Biochemist: A tryptophan on a helix stands out at this site, among neighboring strands and a loop. The target is a TonB-like protein from Microvirga, and the binder is a nanobody.

The target sequence: MKQLAFGLTAVLLASTAAVAQQAPVGPPVNTLQEMGTALWSCWTPPPDTQNFQVTIRFSLKRSGEVLGKPMITYSTFNGTDEEQRIIMDRILASLDACTPVNLTPALGGAVAGRMLIMTFTSPSTKA

The starting nanobody, numbered sequentially along its chain: QVQLVESGGGSVQAGGSLRLSCAASGKTSSIKIVGWFRQAPGKEREGVAALLIKGGSPYYADSVKGRFTVSLDNAKNTVYLQMNSLKPEDTALYYCAADKGQLVMDVLGGDYDYWGQGTQVTVSA

The two are predicted to dock like this:
Amino acid sequence: MKQLAFGLTAVLLASTAAVAQQAPVGPPVNTLQEMGTALWSCWTPPPDTQNFQVTIRFSLKRSGEVLGKPMITYSTFNGTDEEQRIIMDRILASLDACTPVNLTPALGGAVAGRMLIMTFTSPSTKA
Amino acid sequence: QVQLVESGGGSVQAGGSLRLSCAASGKTSSIKIVGWFRQAPGKEREGVAALLIKGGSPYYADSVKGRFTVSLDNAKNTVYLQMNSLKPEDTALYYCAADKGQLVMDVLGGDYDYWGQGTQVTVSA
């Protein structure tokens, strides 16, 4: 009686995916103005929308990652719950694209966990 | 360029009320937030209340919550601070400030673009 049990060697190839090794996005920023410019650079408004403003409240970690859940505090977009969800999803995608913000240590310490207010606009407000 | 003018300050007995006004002029269409700040002699300036101009979301310092109310009159480009149940520790020079920045940190923290000259509030025991 030959039992060829090939042992279940689940070689967990330990992925060397080190947890949370996210490179900061863009060059170092050391002022609120620079941080705002950096975050704005990834804004992509939803298609086929006209003349809206959305203001959000959010926070960053010292690392420049988003802390917690961003909240809409103002919107000129007078649409359905689904339409508001689409705008919020686009704002979150824009934040994800430009975070972690490349904060200097000084700015990271100054902003960590503090309330930030940012306004998103559509269509393009590029002058 | 935005100019801010405070008014409505004065002297009142403890328990009294005052309404401060902050009238804005100039290129006001881009203002995102207005804040009220105060500074007592020998103390650091502190945030009191703030109002997001769109949506009317107010913010209050814990020391004034329930006693002070911030509001907006769009027709007059004026933000009000209604101060009720005033206490001697509310005595200070009160400033209006406005910010146009696309990003604002800590709305009671005082990093605002434009400032008024201040109006004195004195609350006697």

Structural biologist: Every structure here, like every gain, loss or tie, is a computational estimate rather than a measurement. The starting nanobody has no reliable placement on the target, so its contacts are unknown.

Biochemist: Does V104S, in the binder's CDR3, leave predicted binding intact?

Structural biologist: No, it impairs it. The placement stays uncertain, though losing a hydrophobic side chain may be the cost.

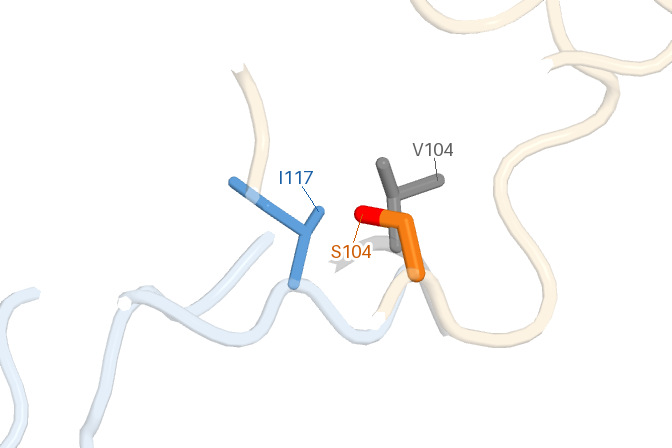
Binder V104S with target I117, showing the old side chain in gray, the new in orange and the target in blue. The close-ups each come from a single predicted structure, whose polar contacts are dashed; a bond that most other predictions lack is treated as absent in the text.

Biochemist: True or false: Q102S, also in CDR3, changes predicted binding very little.

Structural biologist: False; it deteriorates. Neither design docks convincingly, so contacts cannot explain why.

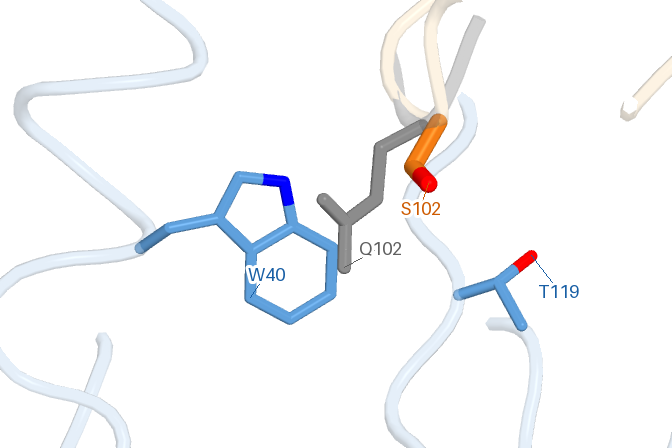
Binder Q102S with target W40 and T119.

Biochemist: Is the CDR3 variant L103I expected to bind worse than the start?

Structural biologist: No, about equally, and still without a settled position. The two isomers may simply be too alike to matter.

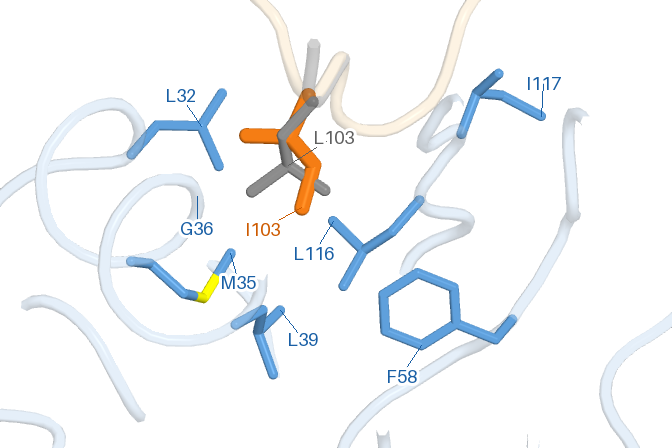
Binder L103I with target residues including M35, G36, F58 and L116.

Biochemist: Does Q102H, putting a ring in place of the glutamine's amide, preserve modelled binding?

Structural biologist: No, it weakens it, as serine does. There is no dependable interface to supply a reason.

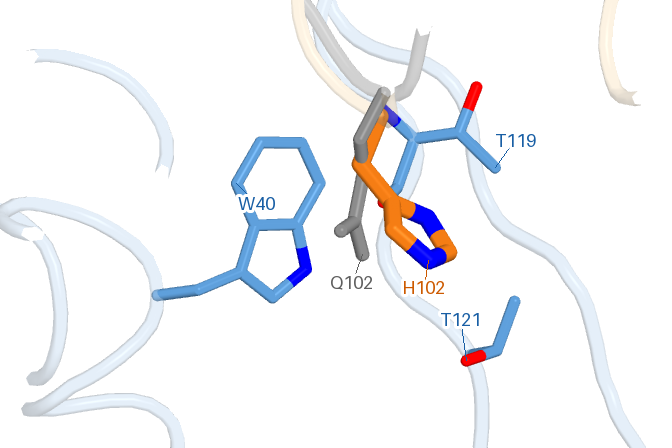
Binder Q102H with target W40, T119 and T121.

Biochemist: True or false: V107L, adding a carbon in CDR3, makes little difference to computed binding.

Structural biologist: True. The docking remains unresolved, and the starting design is still the current lead.

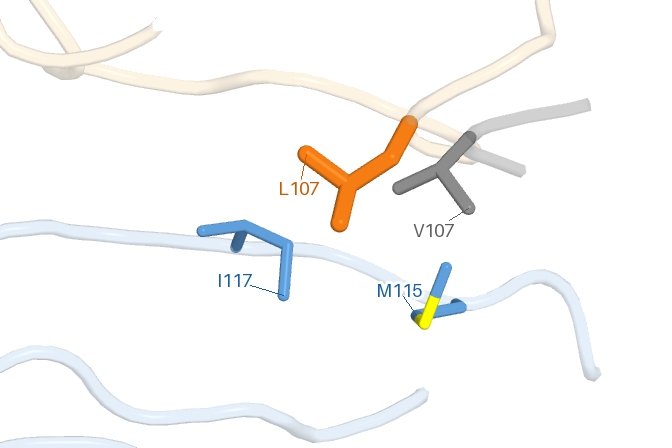
Binder V107L with target M115 and I117.

Biochemist: Is Y59I, which removes an aromatic ring and hydroxyl from CDR2, predicted to bind worse?

Structural biologist: Yes. Either feature could matter, but without a trustworthy complex that is a guess.

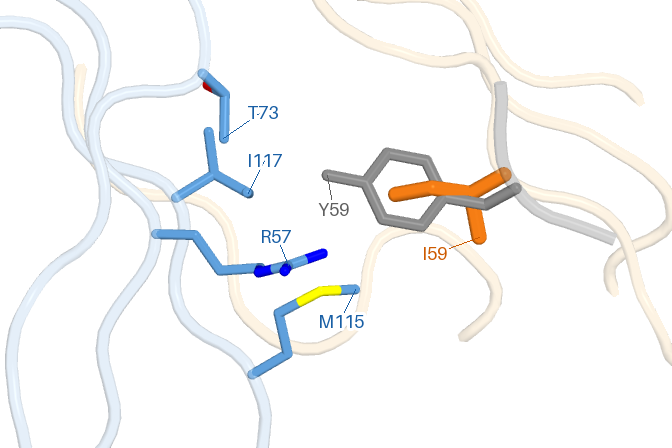
Binder Y59I with target R57, T73, M115 and I117.

Biochemist: Does V104I, a slightly longer branched side chain in CDR3, leave predicted binding intact?

Structural biologist: Yes, and improves it, making this design the current lead. The nanobody now has a credible placement, with a backbone hydrogen bond pairing its I104 with target I117. Isoleucine keeps valine's preference for extended strands and adds hydrophobic surface, which may stabilize the pairing; serine offers less of both.

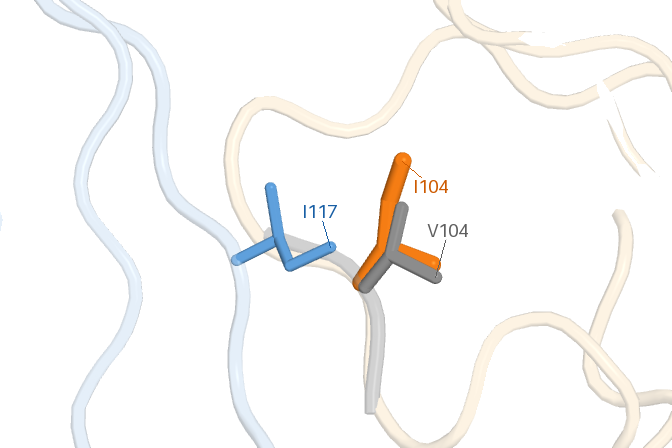
Binder V104I with target I117.

Biochemist: Binder D106 lies against target R114, forms a salt bridge with it, and hydrogen-bonds to the backbone of target M115. True or false: D106E hardly changes modelled binding.

Structural biologist: False; it deteriorates sharply, and the placement becomes unreliable. The charge is unchanged, so the extra methylene probably spoils the geometry of those polar contacts.

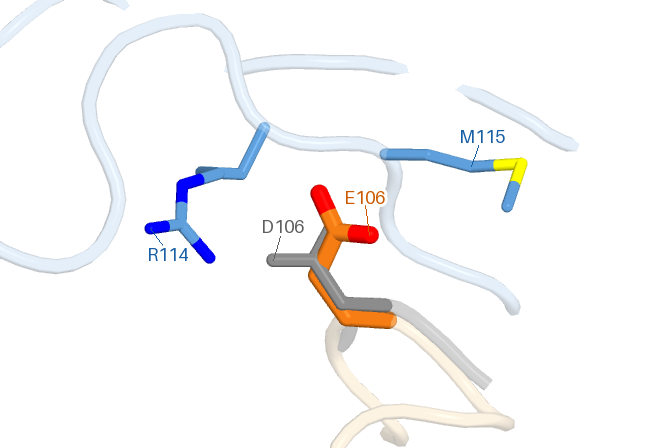
Binder D106E with target R114 and M115.

Biochemist: G55 in CDR2 just grazes target Y74. Is G55I expected to bind worse than the current lead?

Structural biologist: Yes, far worse, with no convincing complex. Isoleucine may crowd the target, or the loop may need a backbone shape that favors glycine.

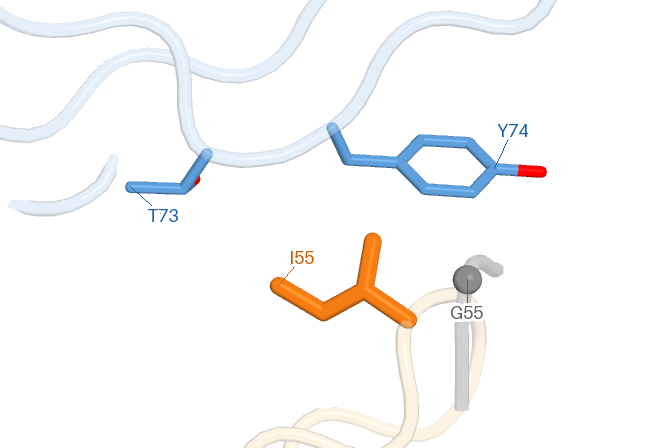
Binder G55I with target T73 and Y74.

Biochemist: Binder L103 now rests against target M35, G36, F58 and L116. Does L103I preserve predicted binding in this setting?

Structural biologist: Yes, it is essentially untouched. Isoleucine keeps those neighbors and adds target M118, suggesting that this hydrophobic patch accepts either isomer. The current lead keeps leucine.

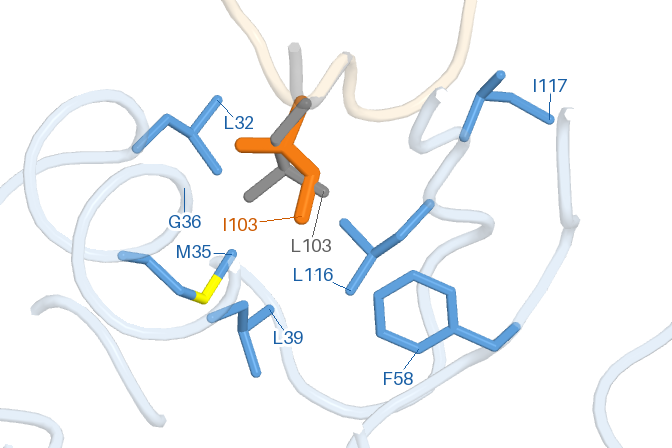
Binder L103I with target residues including L32, M35, G36, F58 and L116.

Biochemist: K32 in CDR1 has no consistent target contact. True or false: K32F changes computed binding very little.

Structural biologist: False; it improves, and K32F joins V104I in the current lead. Binder F32 only brushes target I117 and T119, but binder I104 now also packs against I117. The benefit may therefore be partly indirect, through better seating of CDR3.

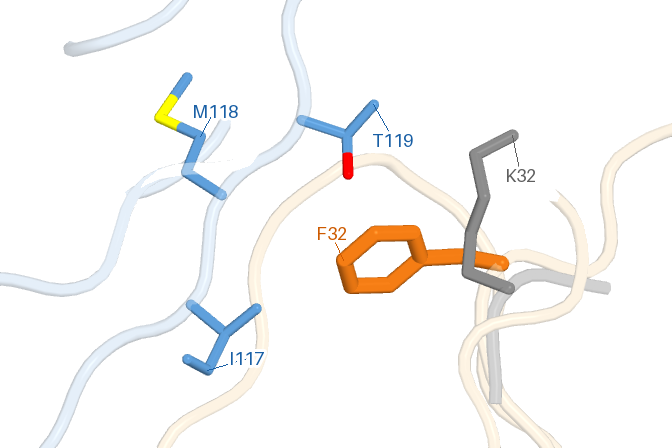
Binder K32F with target I117, M118 and T119.

Biochemist: Binder L103 contacts target M35, G36, F58, L116 and M118 at this point. Is L103F predicted to bind worse?

Structural biologist: Yes, much worse, and the docking loses definition. Since leucine and isoleucine both fit, the rigid ring is probably too bulky for this space between helix and strands.

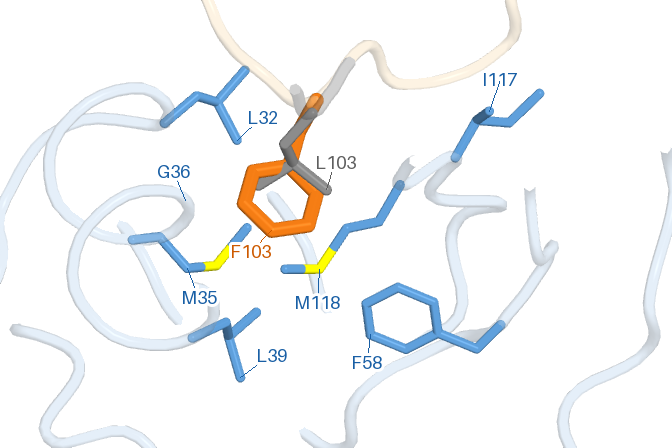
Binder L103F with target residues including M35, G36, F58 and M118.

Biochemist: Binder I104 both packs against target I117 and pairs with its backbone. Does I104Y leave modelled binding intact?

Structural biologist: No, it impairs it, leaving the placement uncertain. Tyrosine also suits strands, so its size or polar tip may be the trouble.

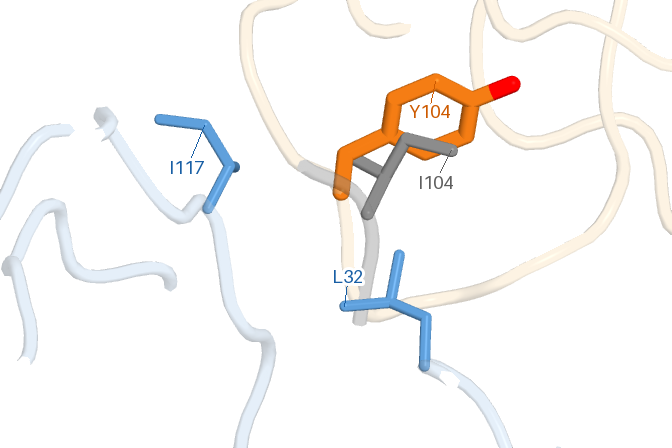
Binder I104Y with target L32 and I117.

Biochemist: True or false: I104S, shrinking that same side chain beside target I117, has little effect on predicted binding.

Structural biologist: False; it falls steeply, and no clear arrangement emerges. With isoleucine ahead of valine, serine and tyrosine, the position seems to want a substantial, branched aliphatic group.

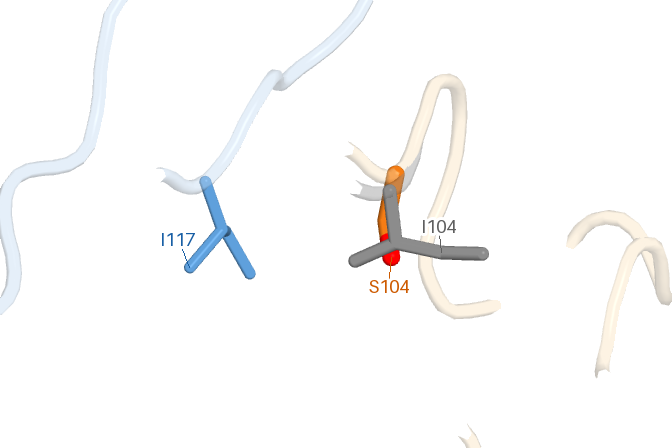
Binder I104S with target I117.

Biochemist: Binder Q102 leans on the target's tryptophan, W40, and shares a backbone hydrogen bond with target T119. Is Q102N expected to bind worse than the current lead?

Structural biologist: No, far better, and it is carried forward. Binder N102 only skims T119, but the nanobody repositions. Its F32 gains packing against target Y74, its K54 moves from target Q53 to Y74, and its L52 moves from target I117 to T73. Binder L103 leaves target L116.

The backbone pairing also slips by one residue: target T119 now pairs with binder L103, and target I117 with binder M105. The gain plausibly comes from this rearrangement. Shortening alone seems insufficient, given serine's result in the starting design, and the contacts do not explain why asparagine favors the shift.

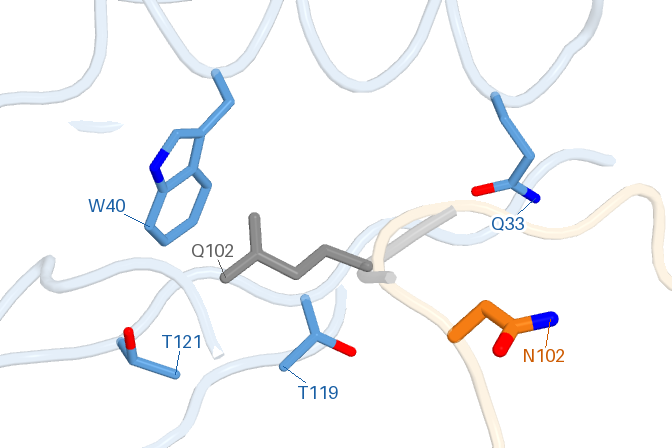
Binder Q102N with target Q33, W40, T119 and T121.

Biochemist: Besides that backbone bond, binder M105 packs against target I117. Does M105L leave computed binding intact?

Structural biologist: No, it impairs it severely. Binder L105 instead meets target L32, V111, R114 and L116, and the nanobody moves again. Its F32 and K54 lose target Y74, turning to target T119 and Q53 respectively, while its L52 loses target T73. Binder N102 takes up the backbone bond with T119. Leucine may prefer those other neighbors and so pull CDR3 back toward its earlier alignment.

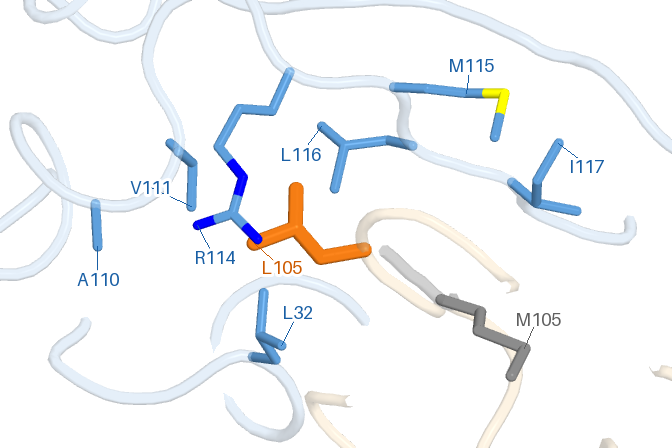
Binder M105L with target residues including L32, V111, R114, L116 and I117.

Biochemist: Which design is best overall?

Structural biologist: The one combining K32F, Q102N and V104I. It has a confidently modelled interface and is predicted to bind far better than the start.

Its sequence: QVQLVESGGGSVQAGGSLRLSCAASGKTSSIFIVGWFRQAPGKEREGVAALLIKGGSPYYADSVKGRFTVSLDNAKNTVYLQMNSLKPEDTALYYCAADKGNLIMDVLGGDYDYWGQGTQVTVSA

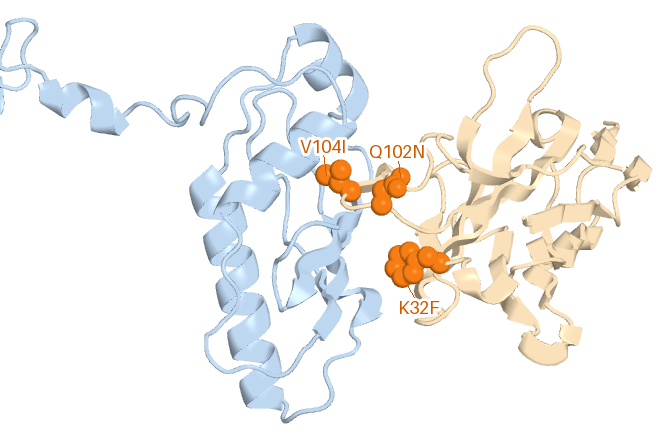
The whole final complex, with the target pale blue, the binder pale orange and the side chains of K32F, Q102N and V104I as orange spheres.

Biochemist: So what does this target want from a binder?

Structural biologist: The predictions favor a CDR3 laid along the target's strand, with binder L103, M105 and V107 making backbone hydrogen bonds to target T119, I117 and M115 respectively. Hydrophobic side chains fill in around that pairing. Binder L103 covers target G36, W40 and M118, while binder I104 meets target L32, G36, F58 and M118. Binder M105 and V107 rest on target I117, and binder L108 on target M115. A short acidic side chain, binder D106, complements target R114.

A second patch favors aromatic packing and hydrogen bonds. Binder F32 lies against target T55 and Y74, with binder K54 also on Y74. Binder L52, S57 and Y59 gather around target T73, the latter two hydrogen-bonding to it, and Y59 also reaches target R57, M115 and I117.

In the binder, the predictions favor asparagine at 102, isoleucine at 104, methionine at 105, glycine at 55 and tyrosine at 59. They argue against serine or histidine at 102, phenylalanine at 103, serine or tyrosine at 104, and isoleucine at 55 or 59, although those comparisons precede the shift in pairing. Even conservative substitutions need care: D106E and M105L are both predicted to cost a great deal.